Student: The target is YigI, a medium/long-chain acyl-CoA thioesterase from a Desulfobacterales bacterium. The site spans several of its strands and their adjoining loops, and the binder is a nanobody.

Target sequence: MGNYMALALSFSLPHGSIRMEITQKIMDMLNDNPLYKTLGIKIMEAGQGKACSRLKPDEKLCWPFPGQPHGGVLFTQMDATMAWAVFSELDEKYNCATIHLGIDYTAPAKGNSFTCSARVTHRTGRLSFVRAEIHGMNRQLLAMGQATFRVISADLKMTGMSMKGR

Starting nanobody: EVQLQASGGGFVQPGGSLRLSCAASGSTSNILAIGWFRQAPGKEREFVSAIDVGWDDTSYYADSVKGRFTISRDNSKNTVYLQMNSLRAEDTATYYCAPIFYFPSDREYDYWGQGTQVTVSS

In silico complex, binder last:
Amino acid sequence: MGNYMALALSFSLPHGSIRMEITQKIMDMLNDNPLYKTLGIKIMEAGQGKACSRLKPDEKLCWPFPGQPHGGVLFTQMDATMAWAVFSELDEKYNCATIHLGIDYTAPAKGNSFTCSARVTHRTGRLSFVRAEIHGMNRQLLAMGQATFRVISADLKMTGMSMKGR
Amino acid sequence: EVQLQASGGGFVQPGGSLRLSCAASGSTSNILAIGWFRQAPGKEREFVSAIDVGWDDTSYYADSVKGRFTISRDNSKNTVYLQMNSLRAEDTATYYCAPIFYFPSDREYDYWGQGTQVTVSS
Repeated sequence: MGNYMALALSFSLPHGSIRMEITQKIMDMLNDNPLYKTLGIKIMEAGQGKACSRLKPDEKLCWPFPGQPHGGVLFTQMDATMAWAVFSELDEKYNCATIHLGIDYTAPAKGNSFTCSARVTHRTGRLSFVRAEIHGMNRQLLAMGQATFRVISADLKMTGMSMKGR
Repeated sequence: EVQLQASGGGFVQPGGSLRLSCAASGSTSNILAIGWFRQAPGKEREFVSAIDVGWDDTSYYADSVKGRFTISRDNSKNTVYLQMNSLRAEDTATYYCAPIFYFPSDREYDYWGQGTQVTVSS
């Protein structure tokens, strides 16, 4: 589970795009991900050790109970958002993998849209420590989590694509 | 710091329409969306609608208002509107517009501002 975000990044971010300038085109490429599309996840921002996502879950796929998505869908949103927070600090020659993610669900996840905010809080060697929270559209805290990611070398071959125009 | 001012409330008959305005001033760089919320006496404040203010303007609606309410944004006036059609007695409430932040835990306090009253009565 922990390295799926690295595999989803078939594209290198452009070298020298330090802030990962958030254009519509870049966001469309980041969000062209079968898992995200299936669960209704969209990355809204990533940069400087932070990331933010929206989740609009498909009621037929994601709801075990009326009005509430399965907790694993929220977990997936959080893991993806945390990974993007870590990626936002890395050069294109590095990937990351989830080592551990703990999530506490603090309230019922009512509603049809959820926002996850993640940030890297500390780095030591090859480890990045990440915090995240999920809020509903009513601004209520629904989940909080903490994770450890390992920074690894990207095997320098991607699936043959690069986002940069150099 | 962003400041949001709601206006446009009033008295209306069931089936009628009103348009609320939310004027934004100050910095909007730390907000993901502007939302409308409402609170009737004796009830908890609830989400009504929101619109993203970043690089797109995706709209969101509570199930209770889908199909009747439309949120929109006028970037030239830094204003968000809530068009409320087919109003019902249950829509009677004080309506608030409030920011939805990218990183809510970076905020020390909850901002709600002044609301505007909507009363739907025959």

How is each variant judged?

Tutor: Against the baseline, meaning the best design so far. Structures and outcomes alike are computed, with nothing measured in a lab.

Student: What do W55I and D110W do to the nanobody?

Tutor: Predicted affinity falls sharply. Binder W55 lies against target I22, Q24 and M27 and hydrogen-bonds to the backbone of target M44, while binder D110 forms a salt bridge with target R139. Isoleucine has no side-chain hydrogen-bond donor and tryptophan has no charge, so either change could be responsible. The variant cannot be placed reliably on the target.

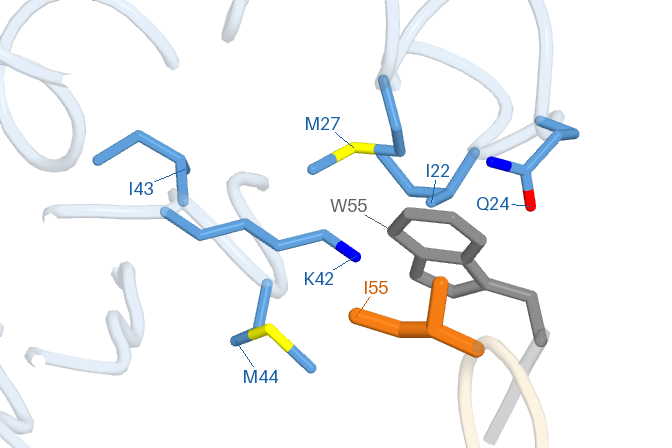
W55I overlaid on the baseline pose near target I22, Q24, M27 and M44, with the old side chain gray, the new one orange and target residues blue. Only one of the repeated predictions is pictured each time, with dashes for its possible hydrogen bonds; the text goes by what most predictions agree on, which may be fewer bonds.

Student: What about F103S with D106Q?

Tutor: That variant is predicted to bind far worse, with no dependable pose. In CDR3, F103 rests on target K50, A51 and S117, and binder D106 pairs with target K50 and R119. A ring and a negative charge disappear together, so their effects cannot be separated.

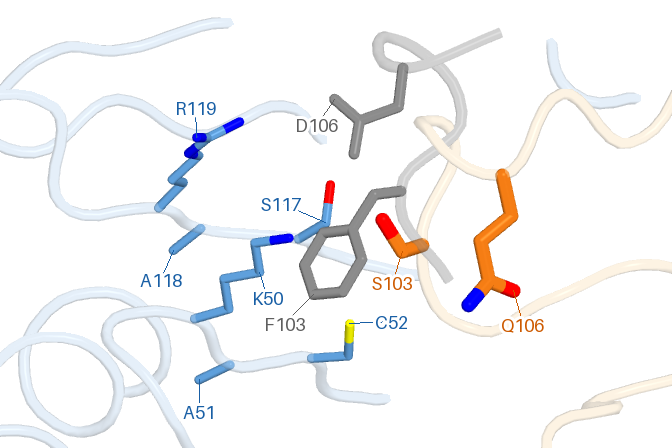
F103S and D106Q beside target K50, A51, S117 and R119.

Student: And L32I with F103L?

Tutor: They are predicted to be very damaging, and the binding geometry becomes uncertain. L32, in CDR1, touches target M44 and R54 in the baseline. Both replacements remain hydrophobic, which suggests that shape matters at one or both positions.

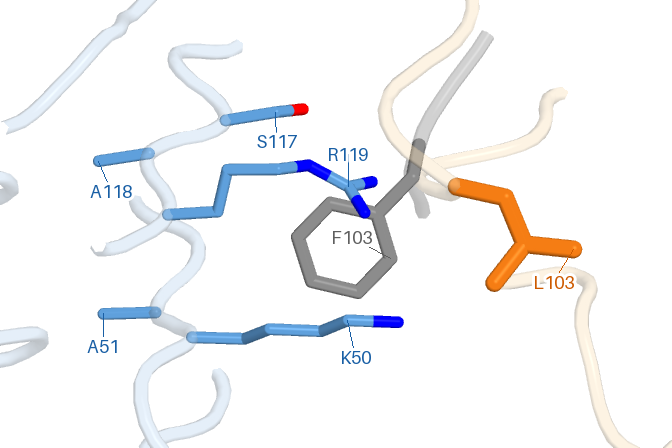
F103L overlaid on the baseline pose near target K50, A51 and S117.

Student: How does A33E fare?

Tutor: Predicted affinity falls steeply. This CDR1 alanine only grazes target R54. Glutamate could in principle pair with arginine, but no trustworthy pose emerges. There may be too little room for a longer, charged side chain.

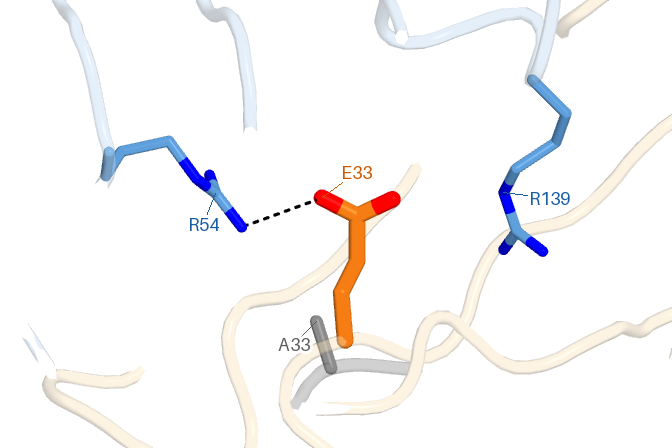
A33E with target R54 and R139.

Student: What happens with F103W and Y111W?

Tutor: The variant is predicted to bind much worse, and its placement is unclear. Binder Y111 hydrogen-bonds to target R139 through its backbone, which tryptophan could also do. The larger rings may fit poorly, either there or where binder F103 meets target K50, A51 and S117.

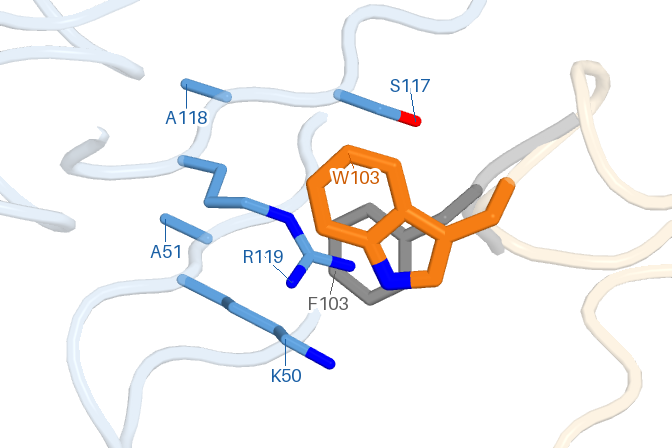
F103W near target K50, A51 and S117.

Student: And A98V with Y111M?

Tutor: Predicted affinity falls. In the baseline CDR3, A98 brushes target R139 and Y111 bonds to it, but neither replacement keeps a consistent target contact. The nanobody shifts, gaining contacts that include a hydrogen bond from its T58 to target K56, while losing backbone bonds to target N112 and S117 and packing against target H135.

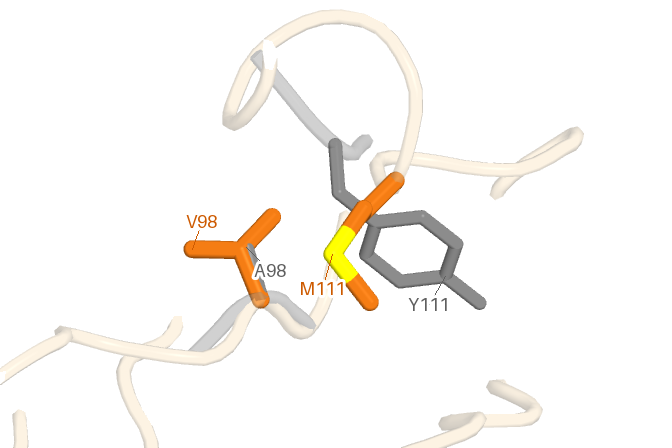
Y111M and A98V, with the old binder overlaid on the new pose and no target residue near enough to draw.

Student: What do F101G and Y102L do?

Tutor: Together they are predicted to be damaging. Binder Y102 lies against target E45 and C52, and its backbone bonds to target S117. Leucine merely skims that serine. Binder F101 has no stable contact, and glycine there only brushes target C52 and T115.

CDR2 also rearranges. Its D52 and D56 gain salt bridges to target K56, but D56 leaves target K42, and its W55 loses target I22 and the bond to target M44.

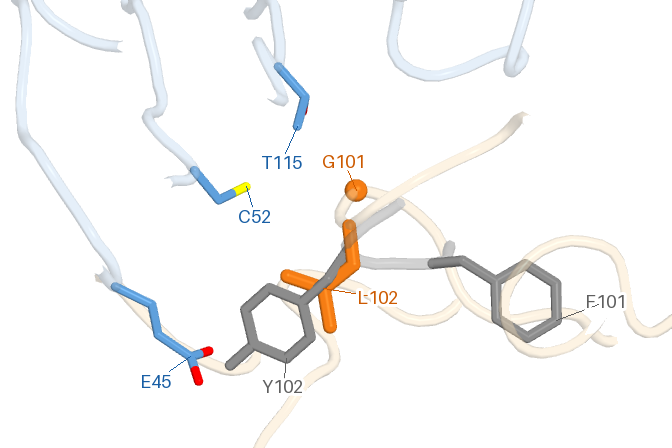
Y102L and F101G near target E45, C52 and T115.

Student: What about D52G alone?

Tutor: Predicted affinity falls a long way, leaving no reliable pose. Binder D52 forms a salt bridge with target R54. Glycine removes the charge and loosens the backbone, so the acid probably helps anchor CDR2 on this basic patch.

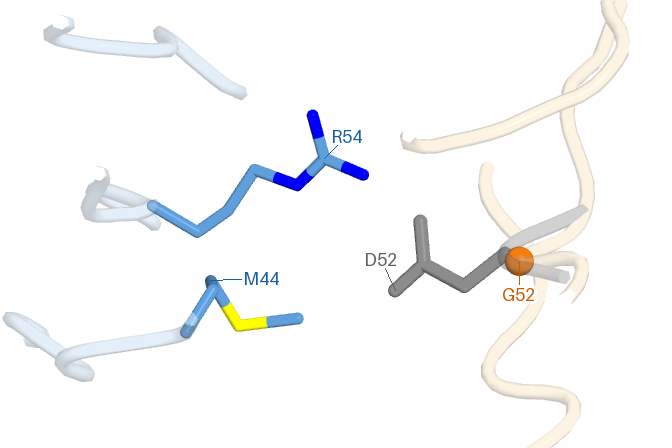
D52G overlaid on the baseline pose near target M44 and R54.

Student: And P99E with P104T?

Tutor: This pair is predicted to be severely damaging, with the nanobody's position unresolved. The backbone of binder P99 bonds to target R139, and binder P104 sits against target H135. Prolines restrict backbone motion, so one or both may hold CDR3 in shape.

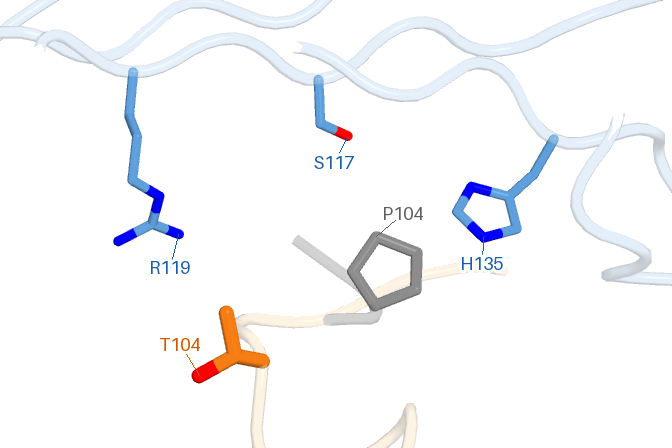
P104T overlaid on the baseline pose near target S117, R119 and H135.

Student: What does F103L do by itself?

Tutor: It is predicted to bind far worse, again without a credible pose. This change alone could therefore account for the result with L32I. Leucine apparently cannot replace the flat ring against target K50, A51 and S117. The serine and tryptophan variants also fit a preference for phenylalanine, though each carries a second change.

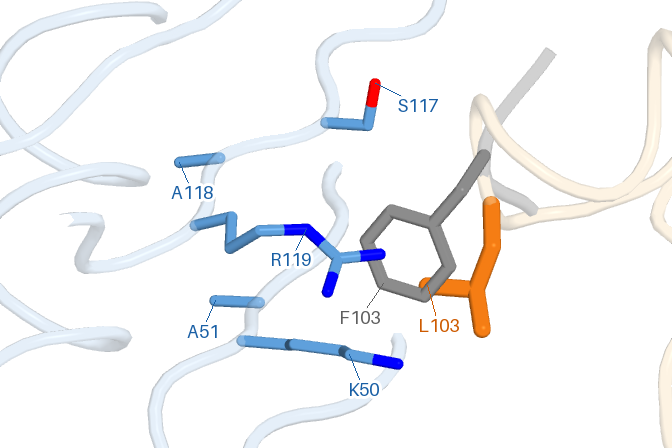
F103L beside target K50, A51 and S117.

Student: How about L32T with P104N?

Tutor: Predicted affinity falls, so the starting design remains the baseline. Binder T32 hydrogen-bonds to target R54 but gives up leucine's packing with target M44, while binder N104 still touches target H135. The pose shifts, and CDR2 moves its contacts toward target K56. Lost hydrophobic contact or lost proline rigidity may outweigh the new bond.

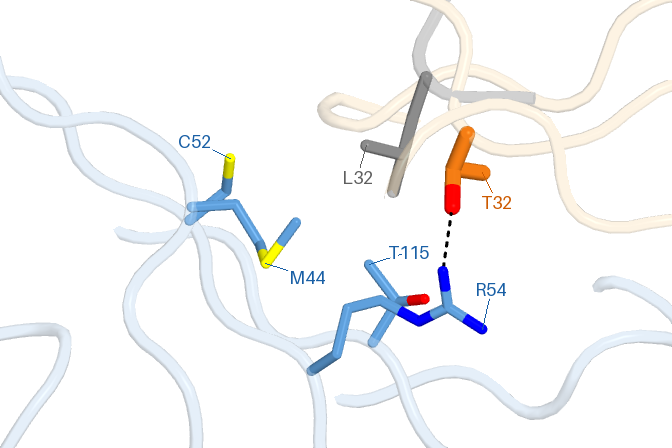
L32T among target M44, C52, R54 and T115.

Student: What happens with Y102G and S105D?

Tutor: Predicted affinity rises, and both changes enter the baseline. Binder G102 loses tyrosine's contacts and only grazes target C52, C116 and S117. Binder D105 loses serine's faint contact with target E133. Elsewhere, binder L32 gains target T115, and binder D52 and D56 pair with target K56, as CDR2 gives up its bonds to target K42 and M44. A similar CDR2 rearrangement accompanies F101G with Y102L, so the contacts do not clearly explain the gain.

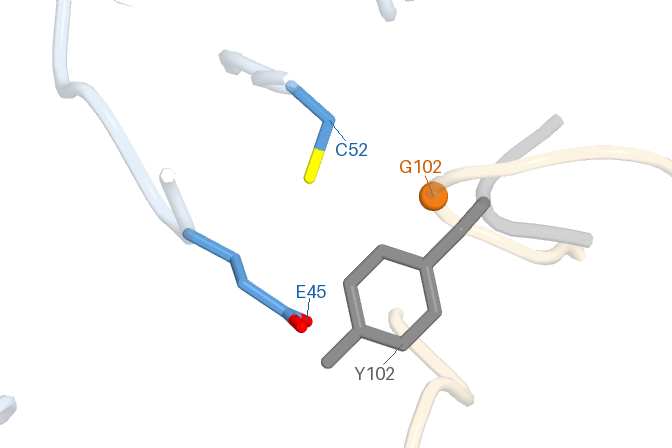
Y102G near target E45 and C52.

Student: And G102K?

Tutor: That is predicted to be advantageous and is carried forward. Where glycine hardly reaches the target, lysine lies against target C52 and forms a salt bridge with target E45. Its long chain and charged tip plausibly supply both packing and a charge partner, which tyrosine, leucine and glycine cannot. Binder F103 also gains packing with target S117.

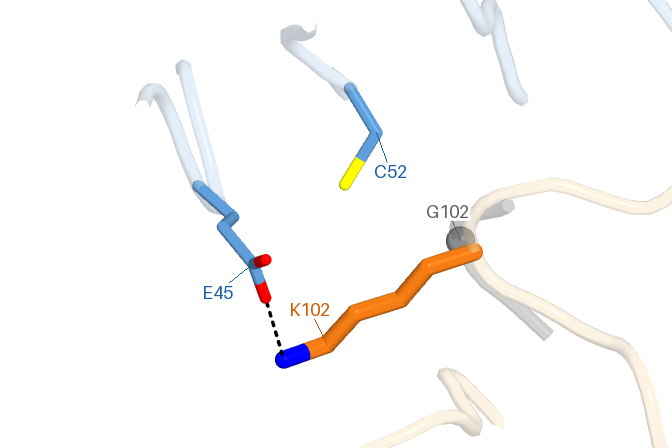
G102K near target E45 and C52.

Student: What about T58S with A98L?

Tutor: The variant is predicted to bind better and becomes the baseline. Binder S58 keeps threonine's hydrogen bond to target K56, as both have a hydroxyl. Binder L98 settles against target R139, which alanine only brushes. Leucine may reach where the shorter valine does not, but neither T58S nor A98L appears alone, so the credit stays with the pair.

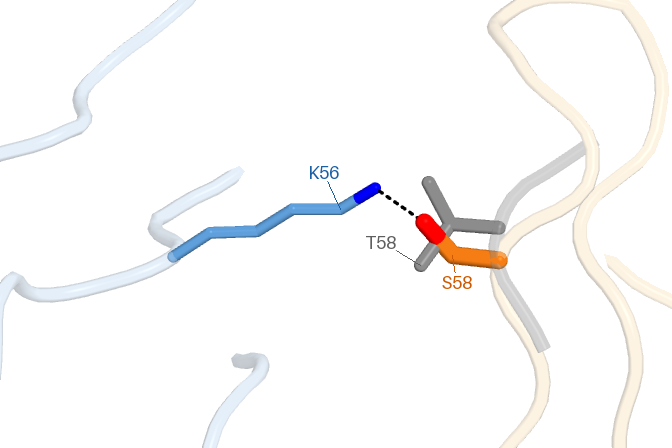
T58S beside target K56.

Student: How does I100F fare?

Tutor: Predicted affinity falls, so isoleucine stays. In the baseline CDR3, I100 rests on target M137. Phenylalanine also reaches target R139, but binder L32 and W55 lose their packing with target R54, and binder F47 loses target N138. The bulkier ring seems to unsettle the wider interface.

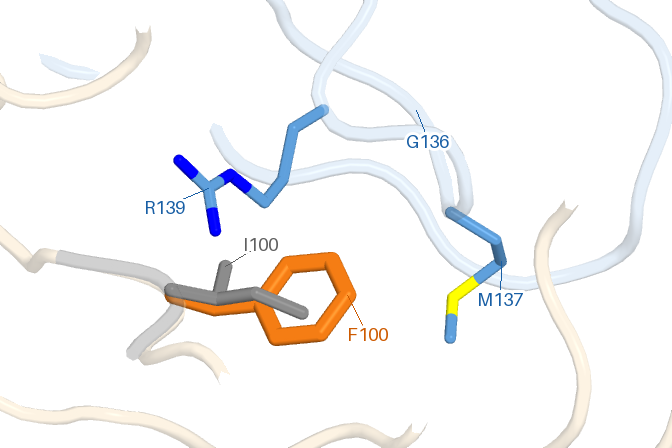
I100F near target G136, M137 and R139.

Student: Which design is best overall?

Tutor: The one carrying T58S, A98L, Y102K and S105D. It is predicted to bind far better than the start, with a confidently modelled interface.

Its sequence: EVQLQASGGGFVQPGGSLRLSCAASGSTSNILAIGWFRQAPGKEREFVSAIDVGWDDSSYYADSVKGRFTISRDNSKNTVYLQMNSLRAEDTATYYCLPIFKFPDDREYDYWGQGTQVTVSS

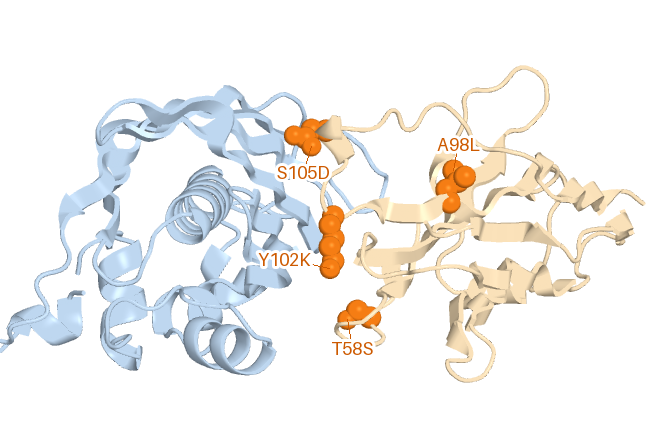
The final complex, with the target pale blue, the binder pale orange and side chains that differ from the start as orange spheres.

Student: So what does this target want from a binder?

Tutor: The predictions favor complementary charges: binder D52 facing target R54 and K56, and binder K102 facing target E45. Binder D56, S58 and Y60 add an acid and hydroxyls around target K56.

They also favor closely fitted hydrophobic side chains. Binder F103 covers target K50, A51 and S117, while binder L32 and W55 meet target M44 and R54. Binder F37, F47, L98, I100 and Y109 line the target loop from M137 to R139.

On the binder, the predictions argue most directly against glutamate at 33, glycine at 52, phenylalanine at 100 and leucine at 103. Replacing the CDR3 prolines also looks risky, although that evidence comes only from paired changes.